An arginine on one of the target's helices marks this site: in the starting complex, binder glutamates gather around its charged tip while an isoleucine rests against it. The target is a regulatory LuxR family protein from Streptomyces, and the binder is an 87-residue minibinder that meets it mainly with beta strands.

Target sequence: MVEGSENAEKTGNDCAQPGELLRSQPPAPGDPSAINDLTRREREVLLLLSCAASNREIGQQLGIAERTAKAHLTSIMTKISVTSRTEAALFAYAHHRSIACCSTA

Starting binder: PSLRERHRASGRRIARRLGALSLNMVFDEEEDVLIVLLEIRTRDVARMIRRAYRLKRRYGAEELEVQAHPESDGGASMNANFIFSLQ

A model of the two together, with the target as the first chain:
């Protein structure tokens, strides 16, 4: 073992096994510390986005107009420091547990 | 001040008068509207809805969307979204 790799985690150590090639996946885009700044509705929108819902589908689920769902997404993207819907969806998928747990505010 | 800035000021006044817990304002270029997104906590949803509709009329918002959700403590969380035309 080239190193019992405690620093592994930041150390690599590592293309020894096929499944391990992906151990250090790139992090999701966006700033997870911003989750505390999301409103309750923004968290609901973001969780629906993690399920690949369109703005129309988000509006239908939440009882708001499609343009209102789009406005929530715009506010979310500013807060979490992403610039595309795709990045926002990756953020939502990667952090869904944290987003759901903070919805008690 | 521009129409956009007047409506932003209206959004801030509405948020204060409704006691909103959060205020976000988003400009939609395609539809040329300012969207004012509020979250409110209230123990009297019907009264708060009436107040929101009075403010919609007073400040000239084109649309108002309201949703309310009961909370375990006997109160309710409410979203009030005011849409202002910029044309």
């Amino acid at each position: 073992m080239v190193e019992g790799s405690e620093n592994a985690e930041k150390t690599g150590n590592d293309c020894a096994q096929p499944g391990e090639l992906l151990r250090s996946q790139p992090p999701a885009p966006g700033d997870p510390s911003a989750i505390n700044d999301l409103t309750r509705r923004e968290r609901e929108v973001l969780l629906l986005l993690s399920c690949a819902a369109s703005n129309r589908e988000i509006g239908q689920q939440l009882g708001i107009a499609e343009r209102t769902a789009k406005a929530h997404l715009t506010s979310i993207m500013t807060k979490i420091s992403v610039t595309s819907r795709t990045e926002a969806a990756l953020f939502a998928y990667a952090h869904h547990r944290s987003i759901a747990c903070c919805s008690t505010a | 001040p521009s129409l956009r800035e007047r409506h932003r000021a209206s959004g801030r006044r509405i948020a204060r008068r409704l006691g909103a817990l959060s205020l976000n304002m988003v400009f939609d270029e395609e539809e040329d509207v300012l969207i004012v997104l509020l979250e409110i906590r209230t123990r009297d949803v019907a009264r708060m809805i009436r107040r929101a509709y009075r403010l919609k009329r007073r400040y000239g918002a084109e649309e108002l969307e309201v949703q309310a959700h009961p909370e375990s403590d006997g109160g309710a969380s409410m979203n009030a979204n005011f849409i202002f035309s910029l044309q």

Every structure and outcome here is computed from a model, plausible but never checked by measurement. Each round mutates the template, meaning the best binder so far, and only a predicted improvement is carried forward. Mutated positions always belong to the binder, and the arginine above is the target's R67.

## Round 1: L37E

Binder L37, on strand 2, lies against target A71 and H72. What happens when L37E puts a charge there?

Prediction: Computed binding goes down sharply, and the model finds no reliable pose. Burying a carboxylate against alanine probably strips away its water without offering enough in return.

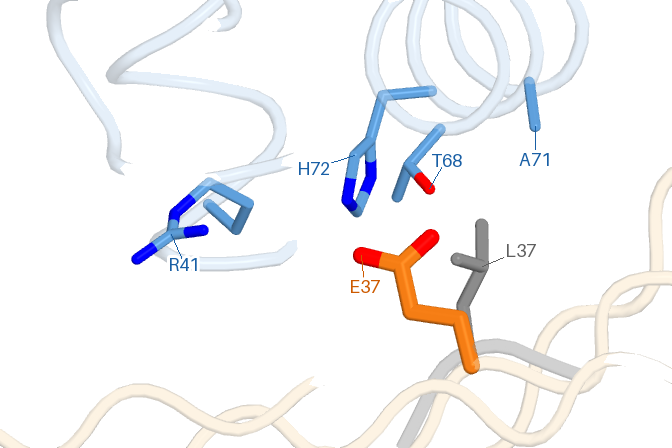
L37E is laid onto the earlier pose near target R41, T68, A71 and H72, with the old side chain gray, the new one orange and target residues blue. These views use one predicted model apiece and draw its polar contacts as dashes; some don't hold up in repeat predictions, and the text doesn't count them.

## Round 2: L37Q and I83W

L37 again covers target A71 and H72, while binder I83, on strand 4, only grazes target R67. How do L37Q and I83W fare together?

Prediction: The variant is a far poorer predicted binder, with no dependable placement. Glutamine may be too polar even without a charge, or tryptophan too bulky; the pair cannot tell us which.

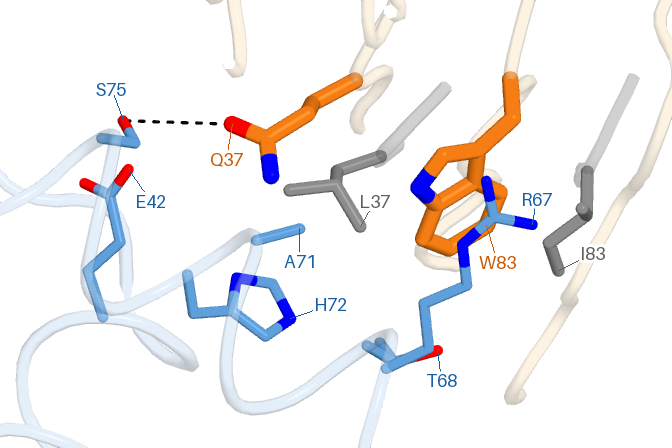
L37Q and I83W are shown with target residues including R67, T68, A71 and H72.

## Round 3: Q67E and E71F

On strand 3, binder Q67 hydrogen-bonds to the backbone of target G63, and binder E71 forms a salt bridge with target R40. What follows from Q67E with E71F?

Prediction: Predicted binding is weaker. E67 gains a salt bridge to target R41, but the G63 bond goes and F71 finds no lasting partner. Binder E39 also loses its contacts with target T39 and the R41 backbone, and binder N79 its hydrogen bond to R41. The new ion pair apparently cannot repay the disturbed network, though neither mutation can be blamed alone.

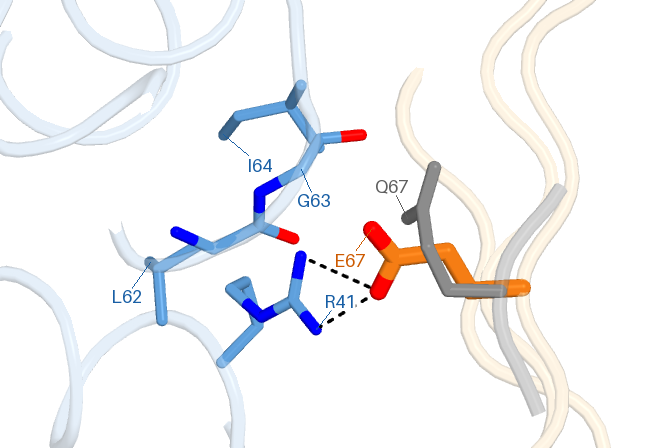
Q67E is shown with target R41, L62, G63 and I64.

## Round 4: N24W and E65W

Binder N24, on strand 1, hydrogen-bonds to target E42. Binder E65, on strand 3, nestles against target I64 and T68, hydrogen-bonding to T68 and the A65 backbone. What do N24W and E65W do?

Prediction: They are expected to reduce affinity greatly, and no convincing complex forms. Large rings replacing smaller polar groups could break bonds and crowd the interface at either position.

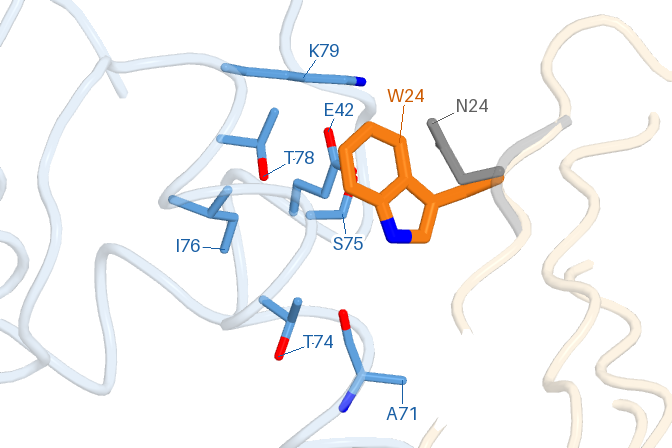
N24W is laid onto the earlier pose near target E42, T74, S75 and K79.

## Round 5: N24G

What if N24G simply removes the side chain that bonds to target E42?

Prediction: Computed binding is about the same, so N24 stays. Glycine makes no steady contact with the target, which suggests that the hydrogen bond is worth little, perhaps because water serves E42 equally well.

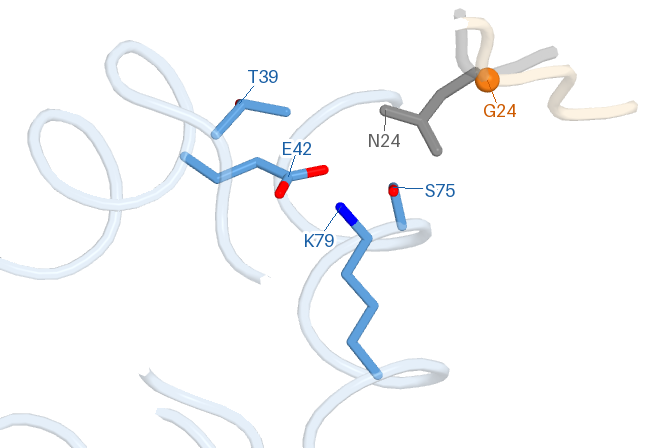
N24G is shown with target T39, E42, S75 and K79.

## Round 6: V26F

Binder V26, on strand 1, sits against target A71 and T74. How does this helix surface receive the larger hydrophobic group of V26F?

Prediction: Predicted binding is much weaker, and the pose becomes uncertain. Strand and helix probably lie close enough here to admit valine but exclude a phenyl ring.

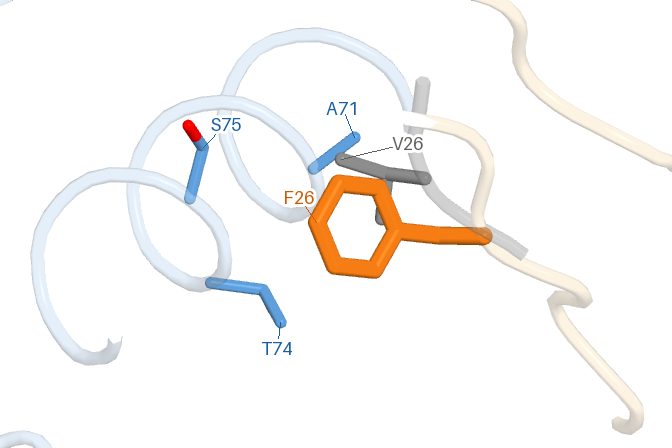
V26F is shown with target A71, T74 and S75.

## Round 7: I83M

Binder I83 makes only glancing contact with target R67. What comes of trading its branched side chain for an unbranched one in I83M?

Prediction: This is a better predicted binder, and it becomes the template. M83 now packs against R67. Arginine has a hydrocarbon stem beneath its charge, and the longer, more flexible methionine plausibly reaches that surface more easily.

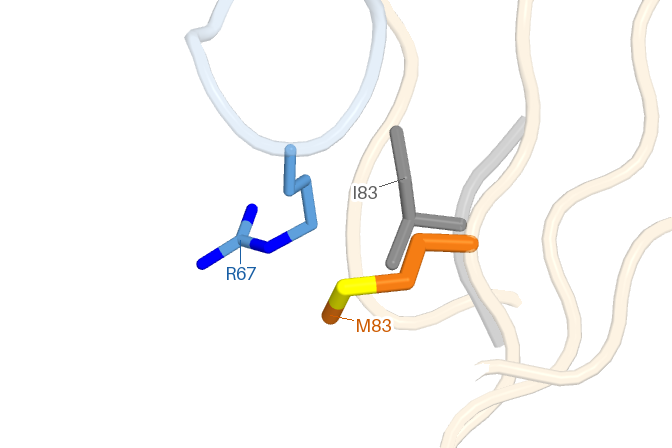
I83M is shown with target R67.

## Round 8: N81V

Binder N81, also on strand 4, rests on target T68. Does N81V, similar in size but nonpolar, change anything?

Prediction: Computed binding goes up, and V81 joins the template. Valine keeps the contact with T68, and binder Q67 gains a hydrogen bond to the backbone of target L62. Valine likely suits threonine's methyl group better than an amide does, and it also favors strands.

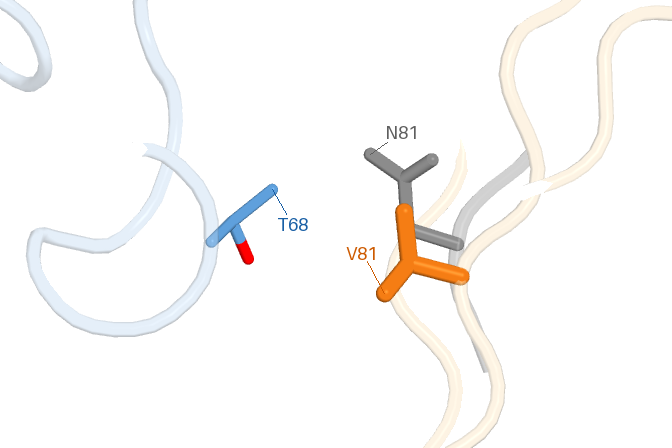
N81V is shown with target T68.

## Round 9: E30D and H69E

Binder E30, in a loop, forms a salt bridge with target K70. Binder H69, on strand 3, hydrogen-bonds to target R41 in the starting design but only brushes it in the current template. What is the effect of E30D with H69E?

Prediction: The pair is expected to enhance affinity, and both mutations are kept. D30 holds the same salt bridge and E69 still hardly meets R41, so the contacts do not explain the gain. Extra negative charge near the target's arginines may help, but neither mutation is tested alone.

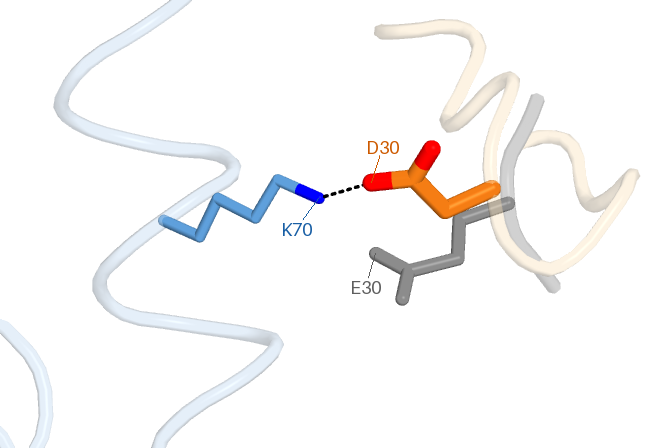
E30D is shown with target K70.

## Round 10: L23V

Binder L23, on strand 1, has no consistent contact with the target. Does shortening it through L23V matter?

Prediction: Predicted binding is essentially unchanged, and the template keeps L23. Valine does not engage the target either, so the interface presumably feels little difference.

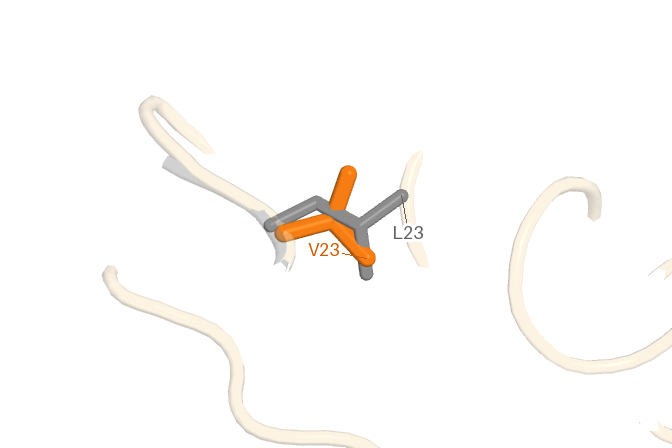
L23V is shown with no target residue close enough to draw.

## Round 11: E39K

Binder E39, on strand 2, leans on target T39 and hydrogen-bonds to the backbone of target R40 and R41. What does reversing its charge with E39K do?

Prediction: Computed binding falls steeply, leaving no trustworthy pose. A carboxylate can accept bonds from backbone NH groups, whereas lysine cannot, and the nearby arginines probably repel it too.

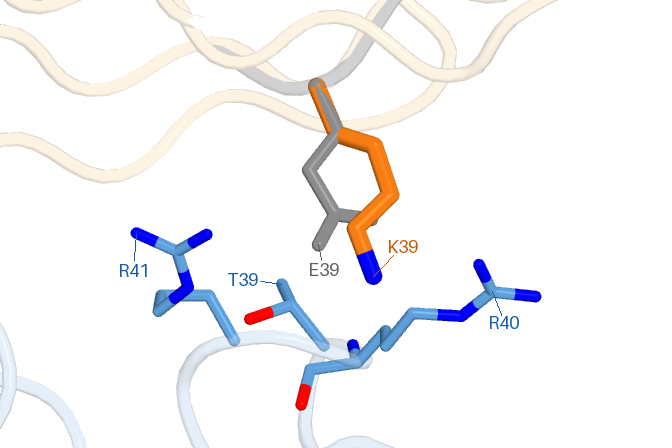
E39K is laid onto the earlier pose beside target T39, R40 and R41.

## Round 12: G75S

Binder G75, on strand 4, makes no lasting contact with the target. What happens when G75S gives it a small polar side chain?

Prediction: The variant is about as good a predicted binder as the template, which retains G75. Serine finds no target partner and seems to be simply tolerated.

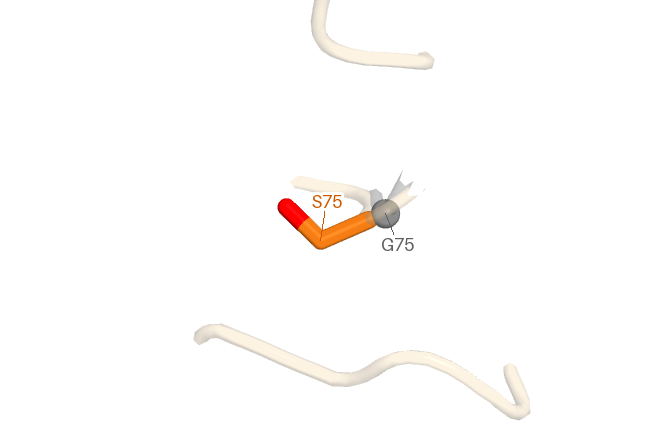
G75S is shown with no target residue within drawing distance.

## Round 13: Q67W

Binder Q67 now hydrogen-bonds to target R41 and to the backbone of target L62 and G63. How does the broad aromatic surface of Q67W compare?

Prediction: It makes a much poorer predicted binder, which the model cannot place with confidence. Glutamine's amide both donates and accepts hydrogen bonds; tryptophan's ring NH can only donate, and its bulk may not fit.

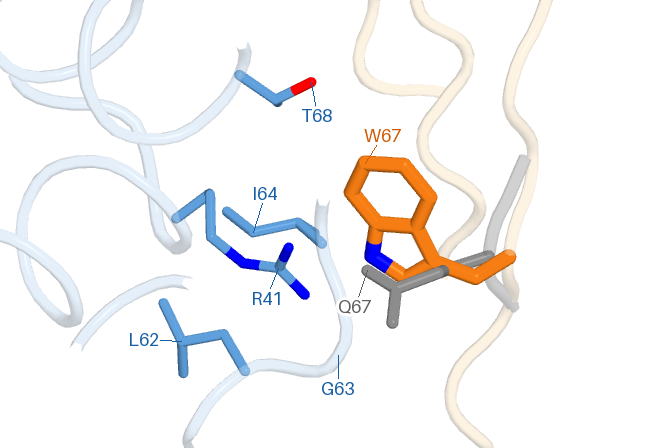
Q67W is laid onto the earlier pose near target R41, L62, G63, I64 and T68.

## Round 14: E71L

Binder E71 still pairs with target R40. What is the result of removing its charge through E71L?

Prediction: Computed binding holds roughly level, and E71 stays. L71 only skims R40, while binder N79 gains packing against target R41 and binder E39 loses its packing against target T39. The salt bridge appears dispensable, hinting that its loss alone does not explain round 3.

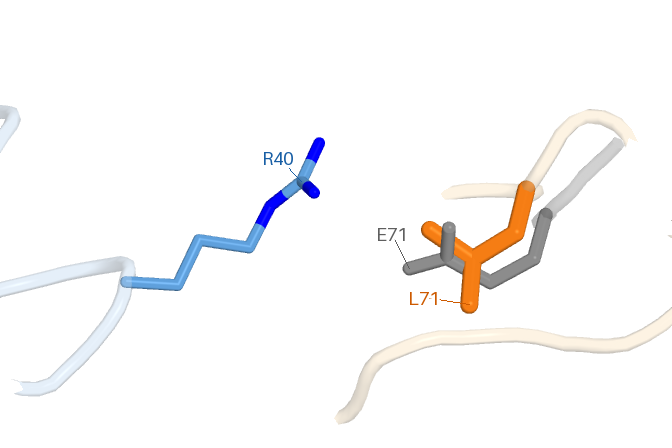
E71L is shown with target R40.

## Round 15: E65H

Binder E65 lies against target I64 and T68, bonding to T68 and the A65 backbone. What does another polar side chain do here, in E65H?

Prediction: Predicted binding is far weaker, with no settled pose. Histidine probably lacks the reach and geometry with which a carboxylate accepts bonds from both a backbone NH and a hydroxyl. Losing E65 could thus suffice to explain round 4.

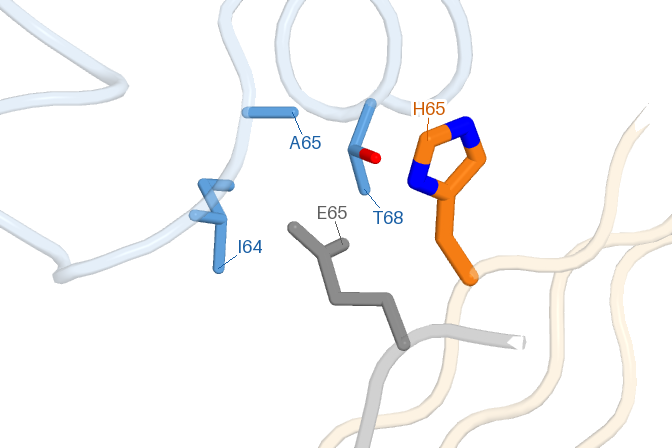
E65H is shown with target I64, A65 and T68.

## Round 16: V81L

Binder V81 presses on target T68. What does one more carbon bring, in V81L?

Prediction: It is expected to reduce affinity severely, and no credible complex emerges. Since asparagine fits here and valine does better, the space over T68 probably takes only a compact side chain, and leucine overfills it.

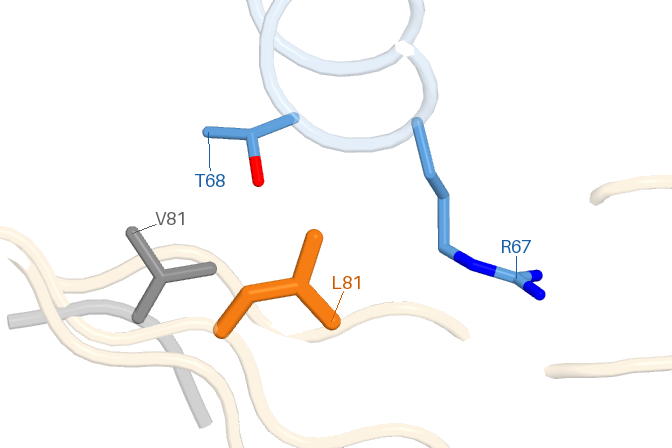
V81L is shown with target R67 and T68.

## The resulting design

The best design is the template from round 9, which carries E30D, H69E, N81V and I83M. It is a far better predicted binder than the starting design, and its interface is modelled with confidence.

Final binder: PSLRERHRASGRRIARRLGALSLNMVFDEDEDVLIVLLEIRTRDVARMIRRAYRLKRRYGAEELEVQAEPESDGGASMNAVFMFSLQ

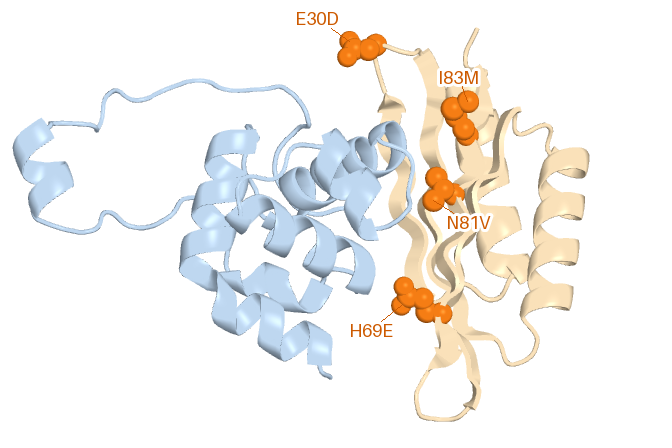
The whole final complex is shown with the target pale blue, the binder pale orange and the side chains that differ from the start as orange spheres.

## What this target wants

The predictions favor closely fitted nonpolar side chains along the target helix running from R67 to S75. Binder V26 and L37 share target A71, compact V81 covers target T68, and flexible M83 joins binder I35 against target R67. Size matters here, so avoid a ring at binder position 26 or leucine at 81, as well as an acid at 37.

Beside this patch, they favor side chains that hydrogen-bond to the target's backbone: glutamate at binder positions 39 and 65, and glutamine at 67. Avoid reversing the charge at 39 or putting aromatic rings at 65 and 67.

Around the edge, the favored design is acidic, with binder D28 and D30 meeting target K70, and binder E31 and E63 meeting target R67, although no round tests removing those charges. Some polar contacts count for little: those of binder N24 and E71 can each go with scarcely any change in predicted binding.